# Side-chain swaps in an antibody Fv modelled against a TolC family protein

The target was a TolC family protein from Gammaproteobacteria, possibly a single domain of it. The site consisted of a short loop and the helices on either side.

Target sequence: MENAYLGWQTQRTSLQHQVDGLVVADRLLDRSRRLFEAGQVDATVVAEAERGTLSQRAALVRARADAAVQWGVLAKALSGSPEHVNLQSSP

Starting Fv: VH: EVQLVESGGGVVQPGRSLRLSCAASGFTIGNANMHWVRQAPGKGPEWVAVIAAGEGRTHSADSVKGRFTISRDNSFNTLYLQMNSLGPEDTAVYYCARQETRVTPDKIVPTLAFWGQGTLVTVSS VL: QSVLTQPPSVSGAPGQRVTISCTGSSSNIGEDYGVHWYQQLPGRAPKLLIFDNDERPSGVPDRFSGSKSGTSASLAITGLQTEDEAYYYCQSFDDSLKENVFGGGTKVTVL

In silico complex, binder last:
């Protein structure tokens, strides 16, 4: 019970961290494009920022999948079967 | 050691043209974003133009757009500023500067880290 | 007129602290491109003193420090020395103009 709850809480924190990471990556991409228009950086800086955003999107997808797995583990630990538990929210 | 040496300044009449040079050593000029910055007597610096590393995309200040052209010759490791239709407002010490760019996951910080000693352009009738 | 506003002069006795303000707008200092400071000794080219708001390049004494808040930045010199007598300029990137923009400069006088 406690191990399943801690596992779920850990994945919720990880998910929020990945959301925050994507916000930062999107800002960096926006900045790199503005600097490129002004001649202050070359296309390799923009491409690297684009790659960073794609990497953060992939990490978010993985964090969502991991949270869904831990939700299933918690639901099993609560009474062994989801049909025995009326949960109003899910991850 | 990074060194930048400007040349080509002098006294010219209004309406004339002048070409400035900046000889670079200690690095390959085509691998750096290079700038011209000018400073009129008794005033703060004014950014003039940039040429980006690699393919050499350029951008110029509105105050000089259409009159000044930044370029480089990688085989001579030299930056240039072609200045046309000069007026008294163009009187200044002209510096070339090399940009350093810090890129981290959360910011991009272009900085004018290295400056030459400058060349004086005086536009006088 | 300079895009960034600095006081024309500040002064202090040796050992004192002086500060130099740099006032901009939301299109330049209010962005996160970084604020840079340059020292210009008489007859010399500007030299990078502080970059990215508060970073010191190698060789710059730690009595020089920078900060940024909102649309303004500040350079502080503690333990003021006679060799600190120079002009100081702030610089940022302006997103609206798509240009690097500088302050008009502040003369620091050591009394």
């Amino acid at each position: 019970m406690e191990n399943a709850y801690l596992g779920w809480q850990t994945q919720r924190t990880s998910l929020q961290h990945q959301v925050d990471g994507l916000v930062v990556a999107d800002r960096l991409l926006d900045r790199s494009r503005r600097l490129f228009e002004a001649g202050q950086v070359d296309a390799t800086v923009v491409a690297e920022a684009e790659r960073g955003t794609l990497s953060q999107r992939a990490a978010l997808v993985r964090a969502r999948a991991d949270a869904a797995v831990q939700w299933g583990v918690l639901a099993k630990a609560l009474s062994g079967s989801p049909e025995h538990v009326n949960l109003q929210s899910s991850p | 050691e990074v060194q930048l040496v400007e040349s080509g300044g002098g006294v010219v009449q209004p309406g004339r043209s002048l070409r400035l040079s900046c000889a670079a050593s200690g690095f390959t000029i085509g691998n750096a974003n290079m700038h011209w910055v000018r400073q009129a007597p008794g005033k703060g610096p004014e950014w003039v133009a940039v040429i980006a590393a690699g393919e050499g995309r350029t951008h110029s200040a509105d105050s000089v757009k259409g009159r000044f052209t930044i370029s480089r010759d990688n085989s001579f490791n030299t930056l240039y500023l072609q200045m046309n239709s000069l007026g008294p407002e163009d009187t200044a010490v002209y510096y070339c500067a090399r940009q350093e760019t810090r890129v981290t996951p959360d910011k991009i910080v272009p900085t004018l880290a290295f400056w030459g000693q400058g060349t004086l352009v005086t536009v006088s009738s | 007129q300079s895009v960034l506003t600095q006081p024309p002069s500040v002064s202090g006795a040796p050992g004192q602290r002086v500060t130099i303000s740099c006032t901009g707008s939301s299109s330049n200092i209010g962005e996160d491109y970084g604020v840079h400071w340059y020292q210009q000794l008489p007859g010399r080219a500007p030299k990078l003193l502080i970059f990215d708001n508060d970073e010191r390049p190698s060789g710059v004494p730690d009595r020089f420090s920078g900060s940024k808040s909102g649309t303004s930045a500040s350079l502080a010199i503690t333990g003021l020395q006679t060799e600190d007598e120079a002009y100081y300029y702030c610089q940022s990137f302006d997103d609206s103009l798509k240009e690097n923009v500088f302050g008009g400069g502040t003369k620091v006088t050591v009394l």

One helix presented the arginines R27, R31 and R34 beside the hydrophobic L28 and L35. The loop ran from G39 to D42, and V45 lay on the next helix. Binder residues are labelled heavy or light and numbered sequentially along each chain; unlabelled residues are the target's.

All structures and outcomes came from computation, not experiment. Each mutant was made from, and compared with, the best design so far, called the incumbent.

## Heavy I108N

With heavy I108N, affinity was predicted to decrease. The isoleucine, in CDR-H3, had packed against L28, S32, L35 and V45, whereas asparagine made only a hydrogen bond to S32. That bond probably could not repay the loss of nonpolar contact on a largely hydrophobic patch.

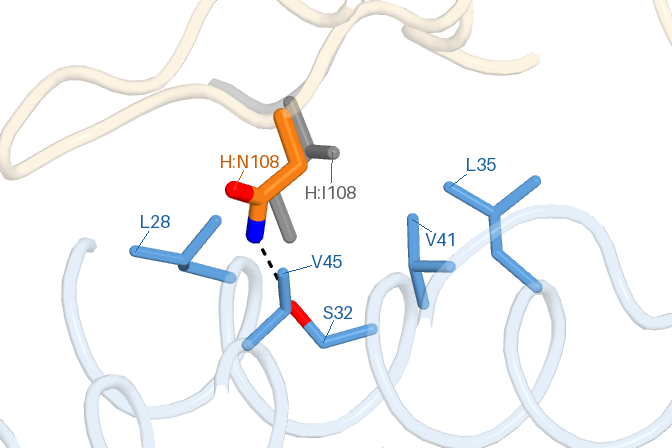
Heavy I108N, with the old side chain in gray, the new in orange, and target L28, S32, L35, V41 and V45 in blue. Throughout, dashed lines are the polar contacts of just the one model drawn; the text counts only contacts that most of the models share.

## Light D32R/Y33R/F93W/K98L

Against the incumbent, light D32R/Y33R/F93W/K98L lost heavily on predicted affinity. Light D32 and K98 had formed salt bridges with R31 and E37, while light Y33 and F93 both touched L35. The mutant could not be placed reliably, so its contacts were unknown. Adding arginines opposite an arginine-rich helix may have contributed, but no swap was isolated here.

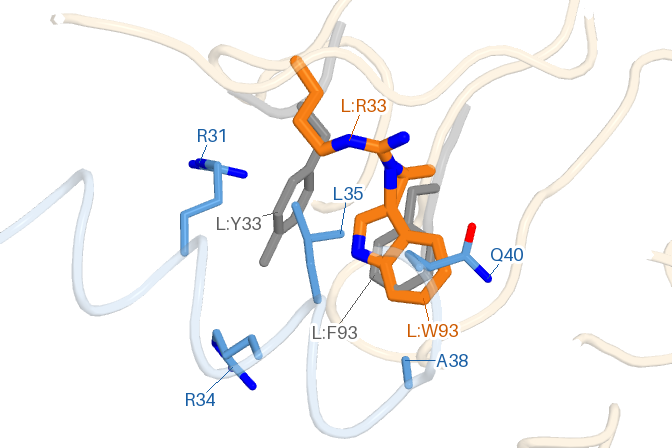
Light F93W and Y33R with target R31, R34, L35, A38 and Q40.

## Light D95W

The light D95W mutant was judged about equivalent in modelled binding, and the incumbent stayed. In CDR-L3, a salt bridge to R34 gave way to tryptophan packing along R31, R34 and L35. Heavy V103 reached V45, but heavy P110 left L35 and light Y33 left R31. The gains and losses apparently cancelled.

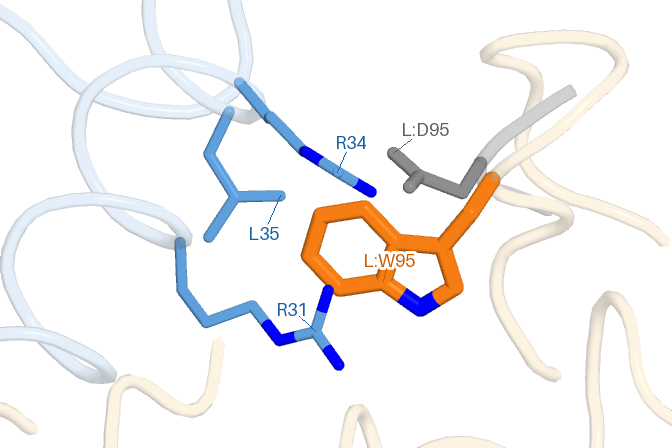
Light D95W with target R31, R34 and L35.

## Light Y33R

Light Y33R on its own was expected to lower affinity. The CDR-L1 tyrosine had rested against R31 and L35; arginine instead put positive charge near R31 and R34. Light D32 also lost its salt bridge to R31. Repulsion and lost packing probably outweighed a new hydrogen bond from light N100 to Q40.

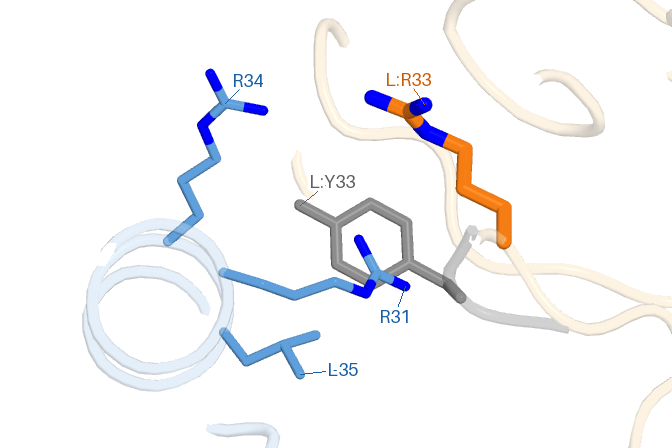
Light Y33R with target R31, R34 and L35.

## Heavy T104R with light D32Q/F93W/D95A

Heavy T104R with light D32Q/F93W/D95A trailed the incumbent in predicted affinity. Light W93 kept the phenylalanine's contacts with L35, A38 and Q40 and added R34, while heavy 104 only grazed L28 with either side chain. Replacing the two aspartates removed salt bridges to R31 and R34. That loss was a plausible cause, although the R34 bridge alone had been replaceable by tryptophan packing.

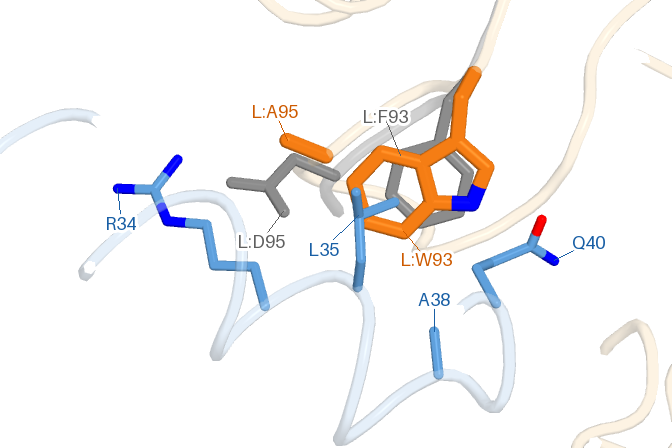
Light F93W and D95A with target R34, L35, A38 and Q40.

## Heavy N33T

The modelled binding of heavy N33T was judged better, and it became the incumbent. The CDR-H1 asparagine had hydrogen-bonded to the Q40 backbone; threonine merely brushed G39 and Q40. Light N100 gained a hydrogen bond to Q40. The shorter side chain may have let the target loop settle differently, but the contacts did not clearly explain the gain.

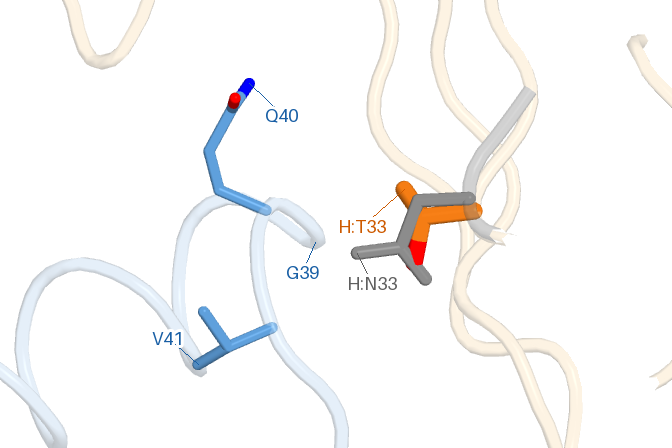
Heavy N33T with target G39, Q40 and V41.

## Heavy T33E/P105Y with light Y33R/D95Y

On combining heavy T33E/P105Y with light Y33R/D95Y, predicted affinity fell. Heavy E33 and Y105 turned marginal contacts into packing on Q40 and V24, respectively, and light Y95 traded the R34 salt bridge for contact with R31, R34 and L35. Light N100 lost its bond to Q40. Light R33 again sat near the positive R31, making it a likely contributor.

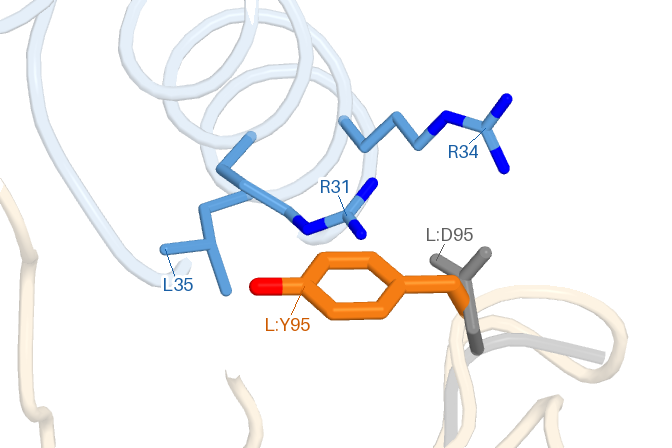
Light D95Y with target R31, R34 and L35.

## Heavy T33K/I108F

Heavy T33K/I108F fell far behind the incumbent on computed affinity. No dependable binding arrangement emerged. Both swaps added bulk, one beside G39 and Q40 and the other against the patch around L28 and L35. Crowding at either place was possible, but the two could not be separated.

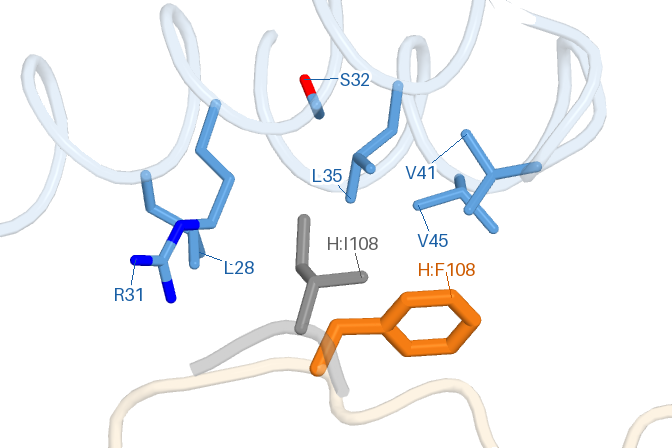
Heavy I108F, laid onto the earlier design's pose, with target L28, R31, S32, L35, V41 and V45.

## Light F93L

The light F93L mutant was judged worse in predicted binding. The CDR-L3 phenylalanine had spanned L35, A38 and Q40, but leucine reached only A38. Light K98 picked up A38, and heavy I108 lost V45. In this setting, the smaller side chain seemingly left L35 less well covered.

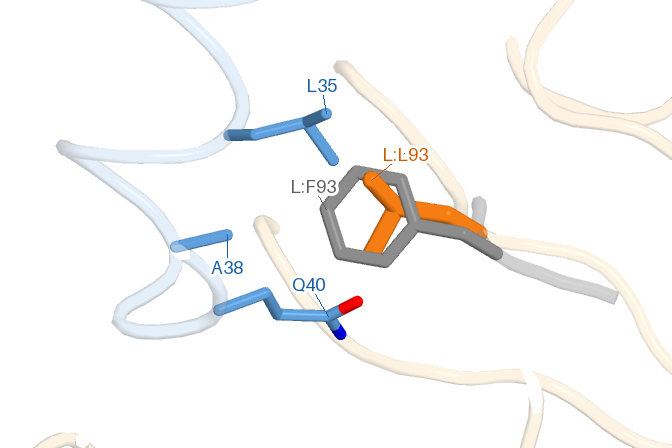
Light F93L with target L35, A38 and Q40.

## Heavy H59S/I108L with light E31Y/K98P

Given heavy H59S/I108L with light E31Y/K98P, affinity was expected to drop. Heavy S59 still touched A38, and light Y31 gained packing and a backbone hydrogen bond with R31. Heavy L108, however, missed L28, and light P98 gave up the salt bridge to E37, which heavy R57 took over. Poorer coverage of the hydrophobic patch was one possible cause.

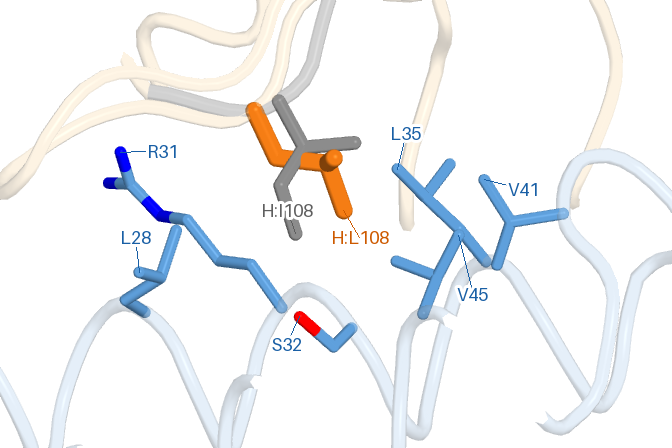
Heavy I108L with target L28, R31, S32, L35, V41 and V45.

## Heavy H35S/P110T with light G30D/E31A

Heavy H35S/P110T with light G30D/E31A won on predicted affinity, and all four swaps were carried forward. Heavy S35 lost the histidine's faint contact with Q40, and heavy T110 left L35 to lie loosely by Q40 and V41. Heavy Q99 moved its hydrogen bond from the backbone of Q40 to the side chain. Light A31 made a backbone hydrogen bond to R31, while light D30 had no stable partner. Extra room around Q40 may have helped, but no single swap could be credited.

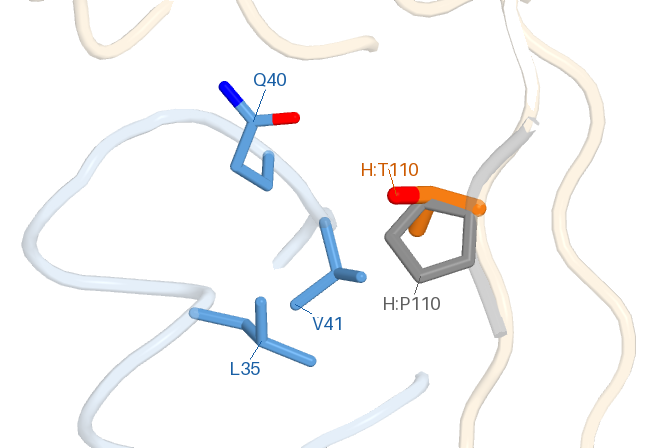
Heavy P110T with target L35, Q40 and V41.

## Heavy T104S with light F93Y

Modelled binding for heavy T104S with light F93Y was judged about the same, so neither swap was kept. Heavy 104 remained at the fringe of L28. Light Y93 held L35 and Q40 but no longer A38. Both swaps were conservative, which was consistent with the tie.

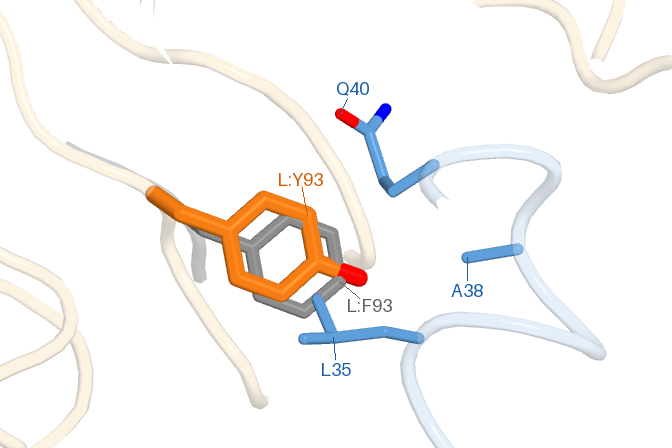
Light F93Y with target L35, A38 and Q40.

## Heavy D106Y with light F93L

With heavy D106Y and light F93L, predicted affinity decreased. Heavy D106 had hovered near V24, R27 and L28, and tyrosine packed on V24. Light L93 kept only Q40, again missing L35. Heavy A52 lost G39, heavy R57 lost E37, and light N100 lost its bond to Q40. The added V24 contact apparently did not offset these losses.

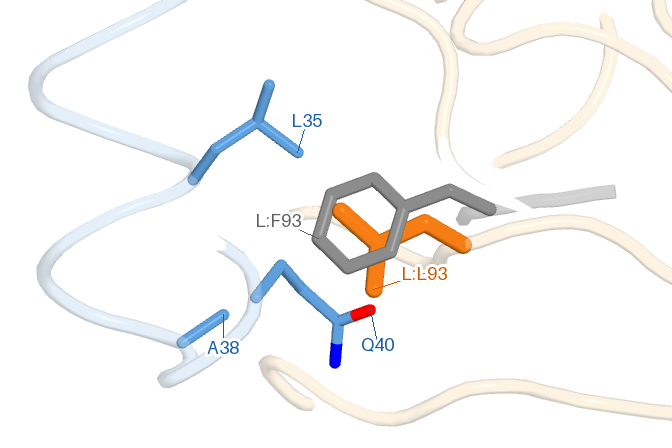
Light F93L with target L35, A38 and Q40.

## Light A31E/F93L

Light A31E/F93L beat the incumbent on predicted affinity and replaced it. The restored glutamate exchanged a backbone hydrogen bond to R31 for a salt bridge with R27. This time light L93 lay against L35, giving up A38 and Q40. The loop contacts also shifted: heavy V50 moved from G39 to Q40, heavy A52 moved from G39 to D42, heavy H59 gained G39, and heavy T33 left Q40. Leucine's effect thus seemed to depend on its surroundings, though its share of the gain was not isolated.

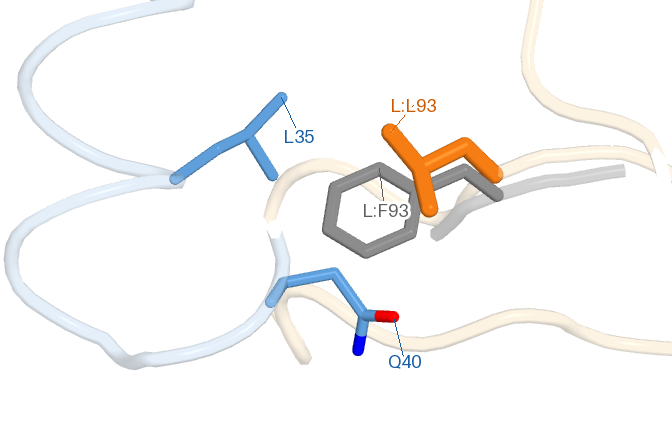
Light F93L with target L35 and Q40, the old binder laid onto the new pose.

## Heavy Q99Y

The heavy Q99Y mutant was judged far worse in computed binding. The CDR-H3 glutamine had hydrogen-bonded to both the backbone and the side chain of Q40. Tyrosine only packed against it, and the binder shifted, with heavy A53 leaving D42 and heavy V50 returning to G39. The bulky ring probably could not reproduce the amide's bonding geometry.

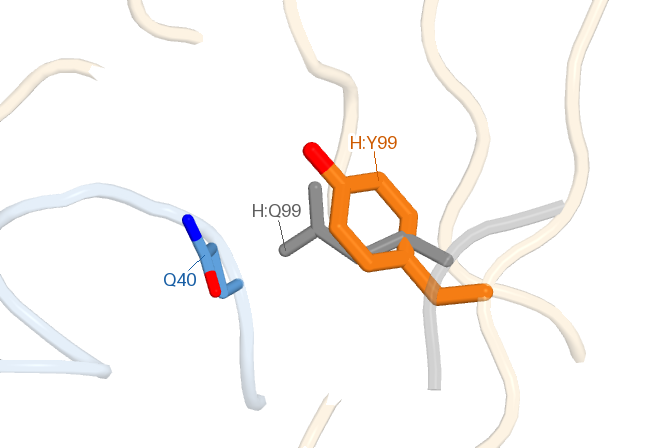
Heavy Q99Y with target Q40, the old binder laid onto the new pose.

## Heavy V50I with light Y33A

For heavy V50I with light Y33A, a large fall in affinity was predicted. Heavy I50, in CDR-H2, touched G39 as well as Q40, while light A33 lost the tyrosine's packing on R31. Despite new contacts with F36 and S32, heavy Q99 lost its bond to the Q40 side chain and heavy T101 left V41. Crowding at the loop, removal of the ring, or both could have been responsible.

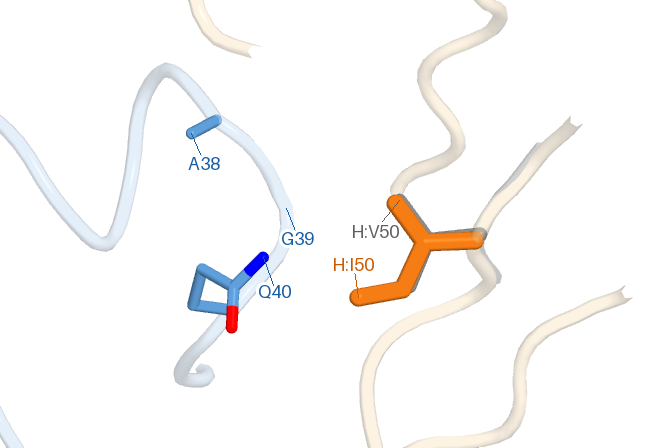
Heavy V50I with target A38, G39 and Q40, the old binder laid onto the new pose.

## The resulting design and the target's preferences

The overall best design differed from the start by heavy N33T/H35S/P110T and light G30D/F93L. Its predicted binding was far better, and its interface was modelled with confidence.

Final Fv: VH: EVQLVESGGGVVQPGRSLRLSCAASGFTIGNATMSWVRQAPGKGPEWVAVIAAGEGRTHSADSVKGRFTISRDNSFNTLYLQMNSLGPEDTAVYYCARQETRVTPDKIVTTLAFWGQGTLVTVSS VL: QSVLTQPPSVSGAPGQRVTISCTGSSSNIDEDYGVHWYQQLPGRAPKLLIFDNDERPSGVPDRFSGSKSGTSASLAITGLQTEDEAYYYCQSLDDSLKENVFGGGTKVTVL

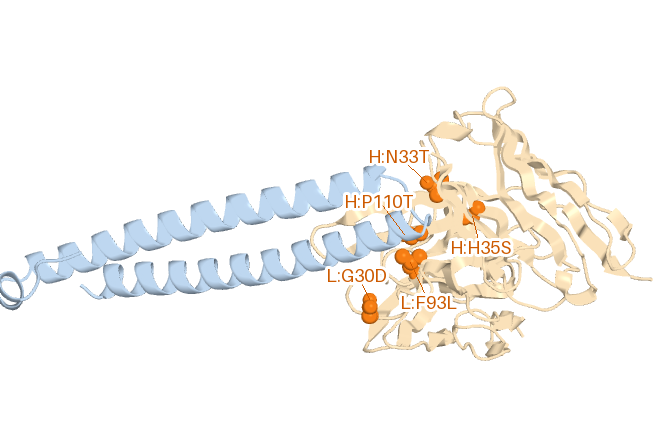
The final complex, with the target in pale blue, the binder in pale orange, and side chains that differ from the start as orange spheres.

The predictions favored acidic side chains facing the arginine-rich helix. In the final model, light D30, D32 and D95 formed salt bridges with R31, and light E31 and D32 with R27, although light 95 had earlier tolerated tryptophan. Tyrosine at light 33 was preferred for packing on R31.

The hydrophobic patch at L28 and L35 favored isoleucine at heavy 108. Light 93 did best with a hydrophobic side chain that reached L35: phenylalanine or tyrosine earlier, and leucine in the final setting. The target loop favored glutamine at heavy 99 for hydrogen bonding to Q40, with compact neighbors at heavy 33, 35 and 50.

The clearest things to avoid, according to the predictions, were positive charge at light 33, a polar replacement at heavy 108, and an aromatic ring in place of heavy Q99.